Researcher: The target is guanylate kinase from Magnetococcales, with this sequence: MSQSRRGFALILSAPSGAGKSTLARHLMAADDQVMLSVSTTTRGPRPGEANGVDYWFEAVESFQQAVEQGRFLEWAEVFGNYYGTSADKVLEGLQEGKIVLLDIDWQGAQQVRRNMDQSGAAGDHVSVFIAPPSKTVLHDRLAGRKTDSEEVIAKRMAAAAAEMSHWGEYDYVIINDDLEAAKAELIAIVQAERLKKSRMAPVMDAMMSDFDQ

The starting minibinder is: MTDEELLEKIKKIIKDAVKKGYNDEEIAKEVEKYLHELSGGNSIKSVAVAIDEDNNGVLEIEAIYHFILDMKFKVSDDRSDVEFLKMEVYDDED

Predicted structure:
Amino acid sequence: MSQSRRGFALILSAPSGAGKSTLARHLMAADDQVMLSVSTTTRGPRPGEANGVDYWFEAVESFQQAVEQGRFLEWAEVFGNYYGTSADKVLEGLQEGKIVLLDIDWQGAQQVRRNMDQSGAAGDHVSVFIAPPSKTVLHDRLAGRKTDSEEVIAKRMAAAAAEMSHWGEYDYVIINDDLEAAKAELIAIVQAERLKKSRMAPVMDAMMSDFDQ
Amino acid sequence: MTDEELLEKIKKIIKDAVKKGYNDEEIAKEVEKYLHELSGGNSIKSVAVAIDEDNNGVLEIEAIYHFILDMKFKVSDDRSDVEFLKMEVYDDED
């Protein structure tokens, strides 16, 4: 094909324990055009991590300059180390027709939407919130994590409730009760979004150019 | 900041708080305050600092972002020392 459809950034957010990582892995296994965005960090690699695979490892000064220059769609400081999503790497993937998976929380999602909207890429993001089927199921999953403390479990639940409170900011919501159904729903969202006329326009414009020959 | 540098700074905060006569809840608040000072831009999902009542006051620190960082410290029974027990990093999956 001489022309491909326009890609999009796929934002996935969920409270801890909702099964987001499983759904993301299944989507990438089922669709070779879905690629995980590799985050940039100033943290040194841990044993077994590789540059360009687990993270893009950068010096603090380089990262800070990139922040000042607006080169991240979203970023955070976590315990004295920076983490971010490179705007250029995401936008390159979109131009190649890829679906760039952004595994970020509601705060990162707000940044990505804002920065893409401001840069003329407002139609290029799709966001999906993954919810657990009930508070009880979520509690059972969080309590099963080998934590020794009821107080830690309670704080995990409070953090999950906070994340859940932002569900209405998302384009789609999947309740992950039946895993096979949730997998199918995520695939369906991606397939439908690919067919939107704004993403199909490069393909159709090229075809229409041939008709005018 | 390396993981070792972070652990040493947390350990110092705990030791200083113990010397001031802080109880475990007050120690947890001091650690949480420090960790929030080290975090900016777009926030961590949570920082939980809690006491493990079943393990005789083991202090557990858990930070959640794209991953889960879990650190455990023990304040000695006579409150004269602080021991780092372990740090684990998990993917945030279920």
């Amino acid at each position: 094909m001489s022309q491909s459809r326009r890609g999009f950034a796929l934002i996935l957010s969920a409270p801890s324990g909702a099964g987001k990582s499983t759904l993301a892995r299944h989507l990438m296994a089922a669709d070779d055009q879905v690629m995980l965005s590799v985050s940039t960090t100033t943290r040194g690699p841990r044993p077994g991590e590789a540059n360009g695979v687990d993270y893009w490892f950068e010096a603090v000064e380089s990262f800070q300059q990139a922040v000042e220059q607006g080169r991240f769609l979203e970023w955070a400081e976590v315990f004295g180390n920076y983490y971010g999503t490179s705007a250029d790497k995401v936008l390159e993937g979109l131009q190649e027709g890829k679906i760039v998976l952004l595994d970020i929380d509601w705060q990162g999602a707000q940044q990505v939407r804002r920065n893409m909207d401001q840069s003329g890429a407002a139609g290029d993001h799709v966001s999906v919130f993954i919810a657990p089927p009930s508070k009880t199921v979520l509690h059972d999953r969080l309590a099963g994590r080998k934590t020794d403390s009821e107080e830690v479990i309670a704080k995990r639940m409070a953090a999950a409730a906070a994340e859940m409170s932002h569900w209405g900011e998302y384009d789609y919501v999947i309740i992950n009760d039946d895993l096979e159904a949730a997998k199918a729903e995520l695939i369906a969202i991606v397939q439908a979004e690919r067919l939107k006329k704004s993403r199909m326009a490069p393909v159709m414009d090229a075809m229409m150019s041939d008709f005018d020959q | 900041m390396t993981d070792e540098e972070l652990l040493e700074k947390i350990k110092k905060i705990i030791k200083d708080a113990v010397k001031k006569g802080y109880n475990d809840e007050e120690i947890a608040k001091e650690v949480e305050k420090y960790l929030h000072e080290l975090s900016g831009g777009n926030s961590i999902k949570s920082v939980a600092v809690a006491i493990d009542e079943d393990n005789n006051g083991v202090l557990e620190i858990e930070a959640i972002y794209h991953f889960i960082l879990d650190m455990k410290f023990k304040v000695s029974d006579d409150r004269s020392d602080v021991e780092f027990l372990k740090m684990e990093v998990y993917d945030d999956e279920d």

Modeller: All structures and effects on binding described here come from computer predictions, not laboratory measurements.

Researcher: The first round puts glutamate in place of the binder's Asp94, a loop residue resting against the target's Gly17 and Gly19. Could that cost the binder some of its grip?

Modeller: No, the predicted grip stays about as before. Glu94 leaves those glycines and only brushes the target's Arg145, while the binder's Asp91 gains a salt bridge to the target's Arg25. The tail seems to trade contacts without net benefit, so the starting design remains the reference for comparison.

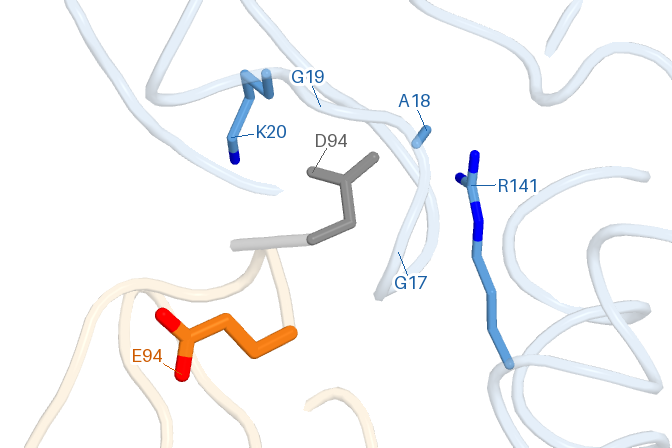
Glutamate in place of Asp94, near Gly17, Gly19 and Lys20, with the old side chain gray, the new one orange and target residues blue. Throughout, dashed lines are the polar contacts of just the one model drawn; a bond that most other predictions lack is treated as absent in the text.

Researcher: How would lysine in place of the binder's Asp70, a strand residue with no steady target contact, change engagement?

Modeller: Predicted engagement is essentially unchanged. Lys70 forms a salt bridge with the target's Asp148 but also approaches its positive Arg156. Attraction and repulsion may cancel, and the reference stays.

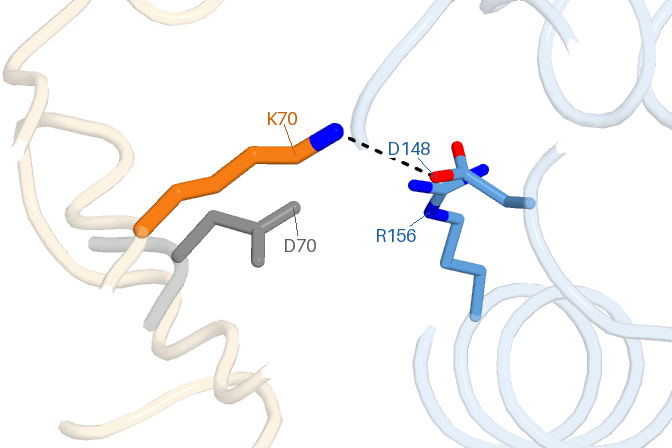
Lysine in place of Asp70, with the target's Asp148 and Arg156.

Researcher: Take glutamine in place of both Ser39 and Asn42 in a binder loop. Ser39 hydrogen-bonds to the target's Phe79 backbone, and Asn42 grazes its Trp75 to Glu77, Gln107 and Gln111. Does this render the binder less effective?

Modeller: Yes, it is predicted to bind less well, and the pair is dropped. No dependable binding arrangement emerges. A longer side chain might disrupt the serine's close approach, but neither substitution can be singled out.

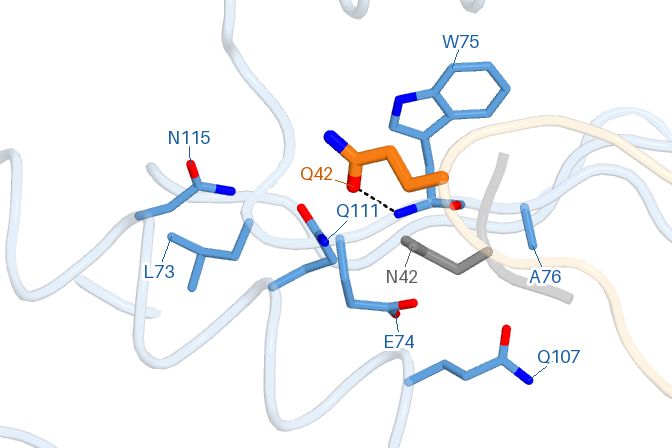
Glutamine in place of Asn42, with target residues including Trp75, Ala76, Gln107 and Gln111.

Researcher: Could glutamine in place of the binder's Asp52, a strand residue just reaching the target's Ser149, loosen the grip?

Modeller: No, the modelled grip is much the same. Gln52 hydrogen-bonds to the target's Asp148 and Ser149 backbone and lies against Val152. However, the binder shifts and its Leu6 leaves the target's Phe79, so losses may offset gains. Asp52 stays.

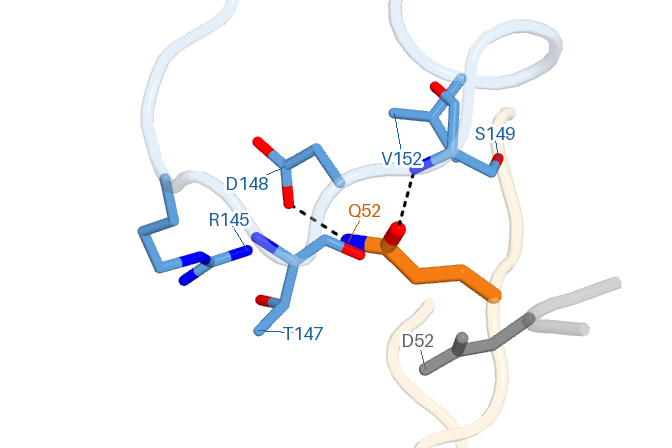
Glutamine in place of Asp52, with the target's Asp148, Ser149 and Val152.

Researcher: The binder's Phe67 sits on a strand, against the target's Tyr83. What would leucine in its place do to engagement?

Modeller: It weakens predicted engagement, and the binder can no longer be placed reliably. Leucine is hydrophobic too, but probably cannot replace the broad, flat ring against this aromatic patch. Phe67 is retained.

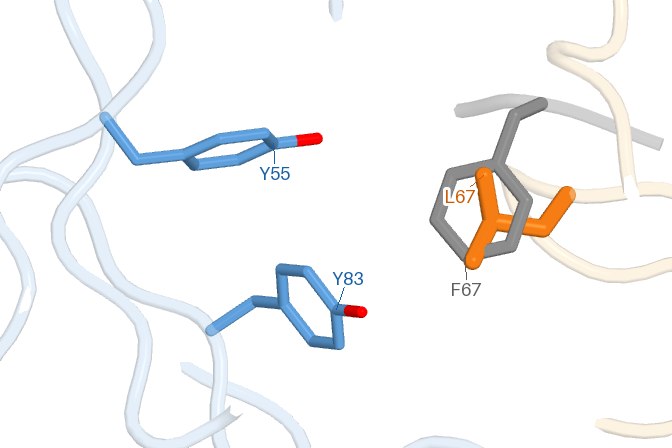
Leucine in place of Phe67, with the target's Tyr55 and Tyr83.

Researcher: Does methionine alone in place of the binder's Asn42, with its glancing contacts around the target's Trp75 and Gln107, make binding less effective?

Modeller: No, predicted binding is far more effective, and this becomes the reference. Met42 itself only skims the target's Gln107, but the binder repositions, bringing its Leu38 against the target's Gly80 and its Ser39 against Glu77. A nonpolar side chain may let this loop settle better, though methionine's own contacts don't explain so large a gain.

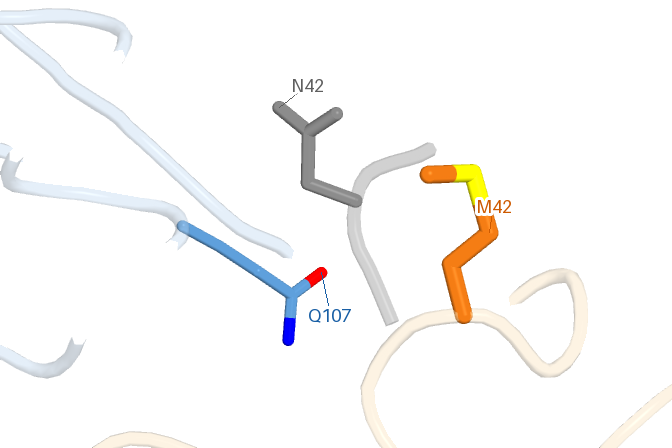
Methionine in place of Asn42, near the target's Gln107, with the old binder overlaid on the new pose.

Researcher: Next come threonine in place of the binder's Ile44 and leucine in place of its Ala50. Ile44 leans on the target's Phe79, while Ala50 lightly touches Ser149, Glu151 and Val152. Could the grip suffer?

Modeller: Yes, the predicted grip loosens greatly, so neither is kept. The binder moves, and neither new residue holds a steady target contact. Smaller, polar threonine plausibly covers Phe79 poorly, but the leucine may also contribute.

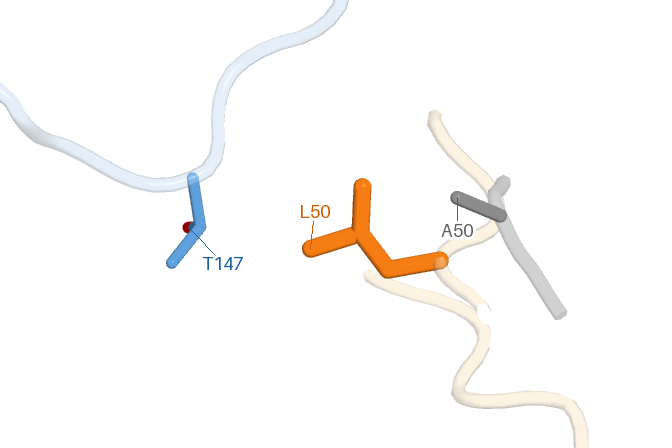
Leucine in place of Ala50, near the target's Thr147, with the old binder overlaid on the new pose.

Researcher: How would engagement change with methionine in place of the binder's Ala48, a strand residue nestled against the target's Val152 and Lys155?

Modeller: Computed engagement is much weaker, with no trustworthy placement of the binder. The strand probably lies too close to that target helix to accommodate a long side chain. Ala48 stays.

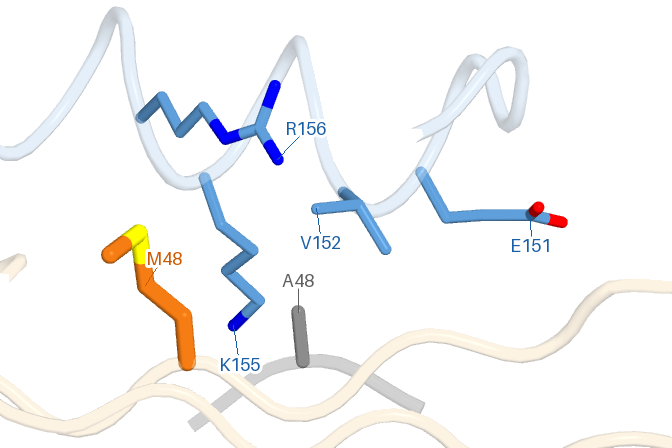
Methionine in place of Ala48, overlaid on the earlier pose beside the target's Glu151, Val152, Lys155 and Arg156.

Researcher: In the reference, the binder's Asp94 hydrogen-bonds to the target's Ser21 backbone. Is the binder less effective with arginine in its place?

Modeller: No, it is predicted to be about equally effective, and the reference stands. Arg94 just grazes the target's Asp103. The binder's Glu62 and His66 gain hydrogen bonds to the target's Ser16, while its Asp92 loses one. With either charge tolerated, this terminal position seems to matter little.

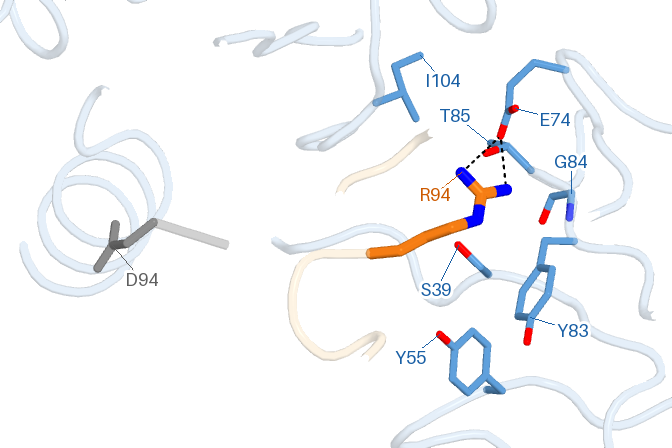
Arginine in place of Asp94, with target residues including Tyr55, Glu74 and Tyr83, and the old binder overlaid on the new pose.

Researcher: Could valine in place of the binder's Ile68, a strand residue in faint contact with the target's Phe79 and Arg145, cost some grip?

Modeller: No, the expected grip holds about level. Val68 has no lasting target contact, which suggests that isoleucine's extra carbon adds little. The substitution is not adopted.

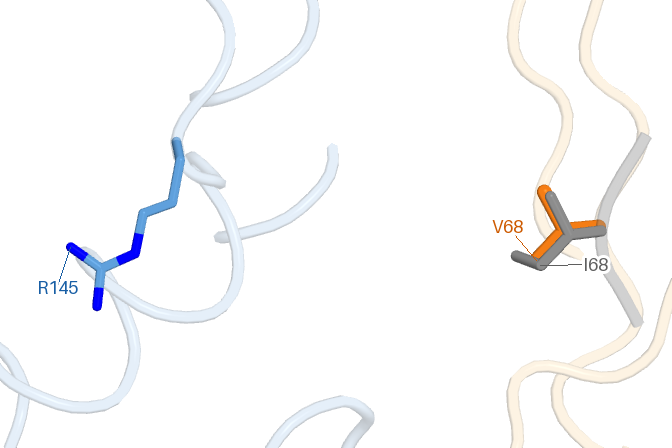
Valine in place of Ile68, with the target's Arg145.

Researcher: How about engagement with leucine in place of the binder's Met42, which skims the target's Gln107?

Modeller: Predicted engagement hardly changes, and methionine stays. Leu42 touches Gln107 just as lightly, suggesting that nonpolar character matters more here than exact shape.

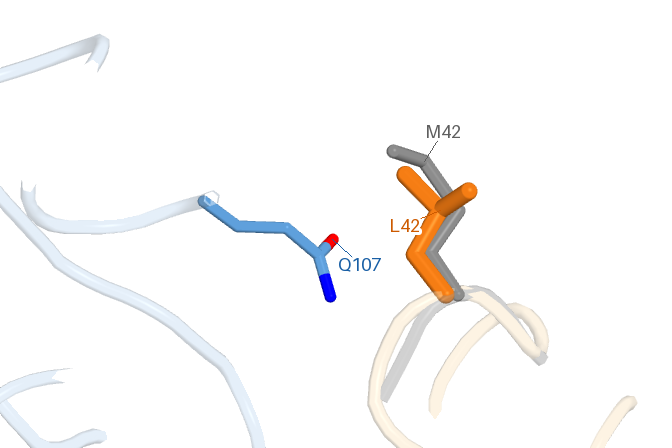
Leucine in place of Met42, with the target's Gln107.

Researcher: Consider valine in place of the binder's Leu38 and glutamate in place of its Ser46. Leu38, on a helix, lies against the target's Phe79 and Gly80, and Ser46, on a strand, against Lys155. Is binding less effective?

Modeller: Yes, far less in the prediction, and the pair is discarded. Val38 still meets Phe79 and makes backbone hydrogen bonds to it and Gly80, but Glu46 lies against the target's Ala159 and the whole binder shifts. The bulkier, charged glutamate may fit poorly, although its effect cannot be separated from valine's.

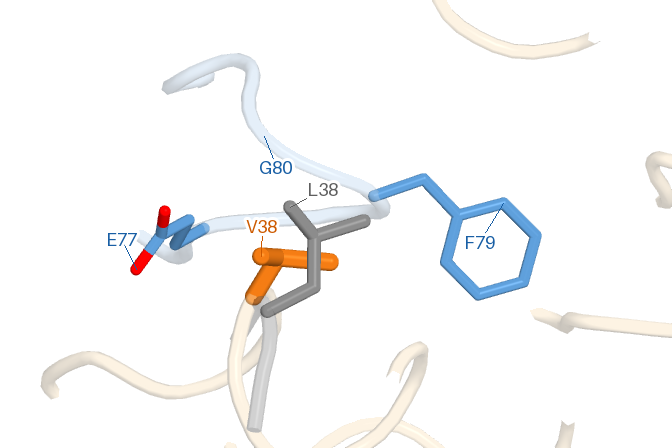
Valine in place of Leu38, with the target's Glu77, Phe79 and Gly80.

Researcher: The binder's Met87 is a strand residue with no persistent target contact. Could alanine in its place cost any grip?

Modeller: No, the predicted grip tightens, making this the new reference. Ala87 has no steady contact either, but the binder's Ser39 now meets the target's Val78 and its Tyr65 meets Tyr83, while some contacts with Glu77 and Gly80 disappear. The benefit is presumably indirect, perhaps through the binder's own packing.

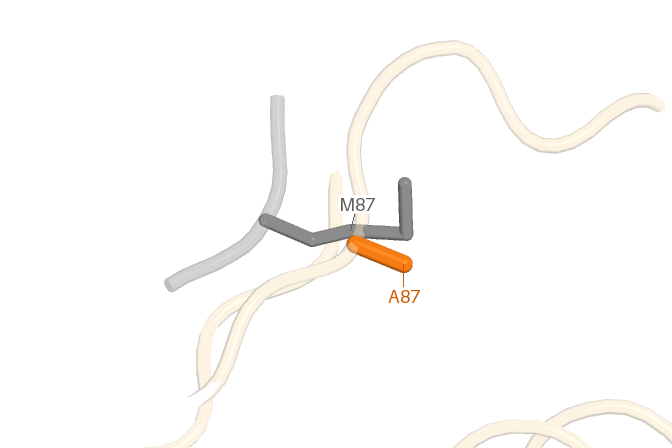
Alanine in place of Met87, with no target residue near enough to be drawn.

Researcher: What happens to engagement with isoleucine in place of the binder's Tyr90 and aspartate in place of its Glu93? Tyr90 brushes the target's Arg46, and Glu93 its Ser21 and Arg25.

Modeller: Predicted engagement drops sharply, leaving no reliable binding arrangement, so both are set aside. Such light contacts don't explain the loss, and either substitution could be responsible.

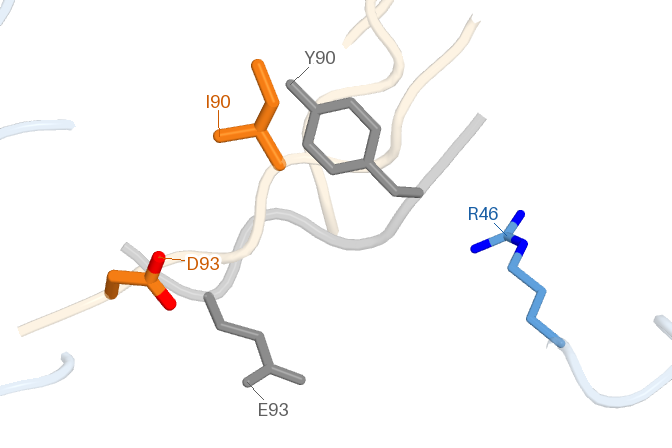
Isoleucine in place of Tyr90 and aspartate in place of Glu93, overlaid on the earlier pose with the target's Arg46.

Researcher: The binder's Ser39 now fits against the target's Glu77, Val78 and Phe79. Does leucine in its place render the binder less effective?

Modeller: Yes, much less effective as modelled, and serine stays. Leu39 keeps only Glu77. The binder shifts, its Leu35 leaves the target's Phe79, and its Asp3 loses a salt bridge to the target's Arg46. Together with the earlier glutamine pair, this suggests that the spot needs a small side chain.

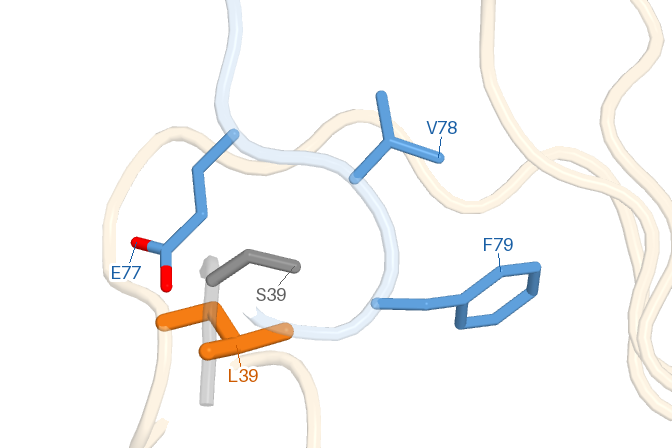
Leucine in place of Ser39, with the target's Glu77, Val78 and Phe79.

Researcher: Now take proline in place of the binder's Ile64 and arginine in place of its Ile68. Ile64 ends a strand against the target's Val78, while Ile68 currently has no steady contact. Could this cost some grip?

Modeller: No, the computed grip tightens, and the pair enters the reference. Pro64 rests on the target's Asp105, and the binder's Leu38 makes backbone hydrogen bonds with the target's Phe79 and Gly80. Arg68 sits near the target's Arg156, normally an unfavorable pairing. Proline might stiffen the adjoining turn, but neither substitution earns the credit alone.

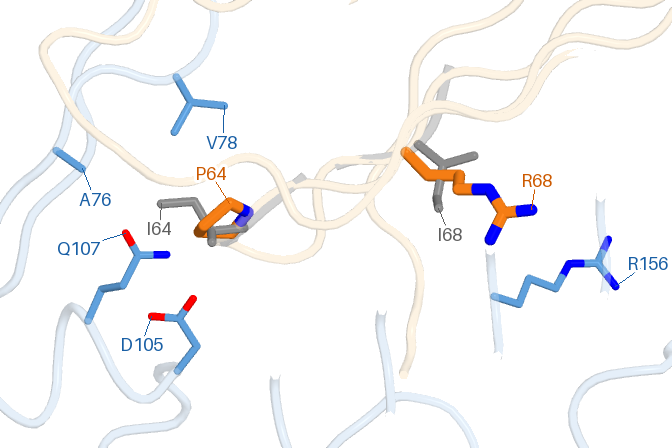
Proline in place of Ile64 and arginine in place of Ile68, with target residues including Val78, Asp105 and Arg156.

Researcher: How would isoleucine in place of the binder's Leu38, with its contact on Phe79 and those backbone bonds, change engagement?

Modeller: It leaves predicted engagement about the same, so leucine remains. Ile38 preserves these interactions, probably because it is similarly hydrophobic and the hydrogen bonds use only the main chain.

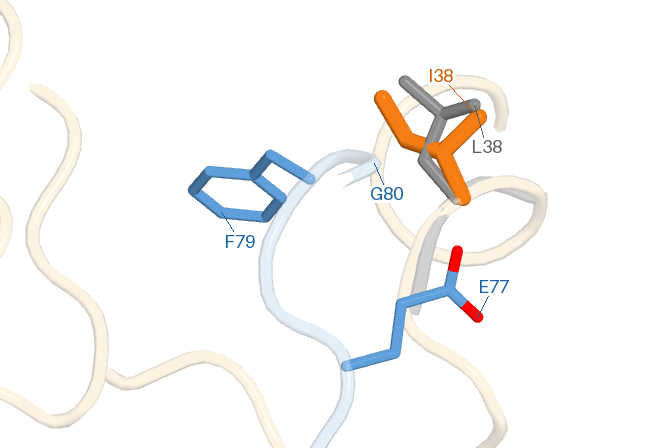
Isoleucine in place of Leu38, with the target's Glu77, Phe79 and Gly80.

Researcher: Take lysine in place of the binder's Asp24 and serine in place of its Tyr90. Asp24 sits on a helix near the target's similarly charged Glu151, and Tyr90 brushes its Arg46. Is the binder less effective?

Modeller: Yes, predicted binding is weaker, and the reference stands. Lys24 lies against Glu151 without forming a salt bridge, Ser90 still grazes Arg46, and the binder's Glu62 loses its hydrogen bond to the target's Ser16. Both pairs replacing Tyr90 fare poorly, hinting that its ring matters, though neither isolates it.

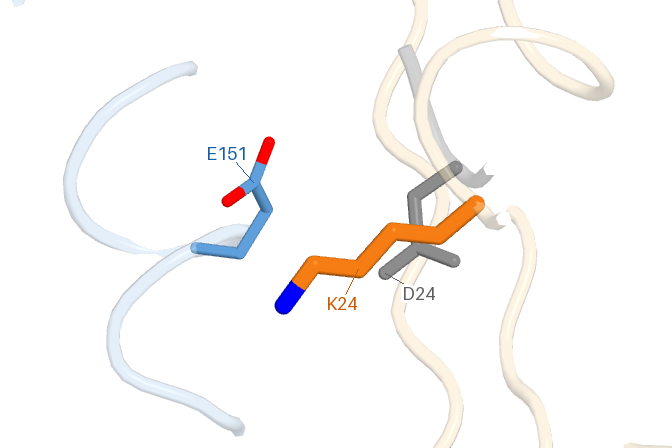
Lysine in place of Asp24, with the target's Glu151.

Researcher: Which design comes out best overall?

Modeller: The one carrying Met42, Pro64, Arg68 and Ala87. Its interface is modelled with confidence, and it is predicted to bind far better than the starting design. Its sequence is: MTDEELLEKIKKIIKDAVKKGYNDEEIAKEVEKYLHELSGGMSIKSVAVAIDEDNNGVLEIEAPYHFRLDMKFKVSDDRSDVEFLKAEVYDDED

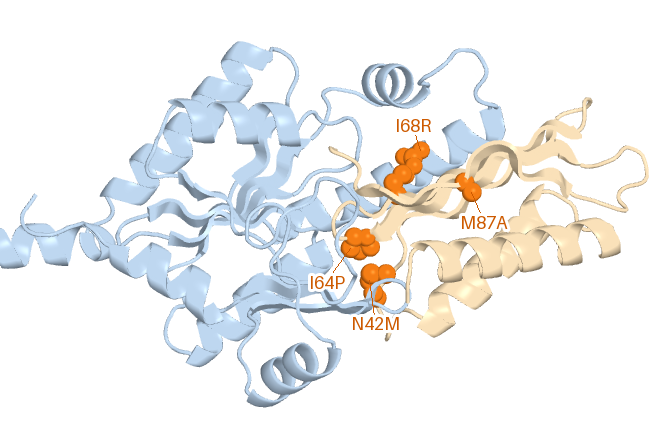
The whole final complex, with the target pale blue, the binder pale orange and side chains that differ from the start as orange spheres.

Researcher: What does this target want from a binder?

Modeller: The predictions favor hydrophobic cover for the target's Phe79, supplied by the binder's Leu6, Leu35, Leu38, Ile44, Ile61, Ala63 and Phe67, with backbone hydrogen bonds from position 38. They favor keeping the aromatic ring at 67 and a nonpolar residue at 42, where methionine finally rests on the target's Ala76 and Val78. The binder's Tyr65 also covers that patch and the target's Tyr83.

Around this center, the best design pairs opposite charges: its Asp3 and Asp91 with the target's Arg46, its Glu25 with Lys155, its Glu60 with Arg156 and its Glu93 with Arg25. Those pairings were not examined individually, and a new salt bridge from binder position 70 brought no predicted gain.

The predictions also favor alanine at binder position 87 and the Pro64 and Arg68 pair. More tentatively, they argue against replacing the binder's Ile44, Ser46 or Tyr90, each changed only alongside another residue. Above all, they favor avoiding bulk at binder positions 39 and 48, where small side chains appear to let the two proteins sit close together.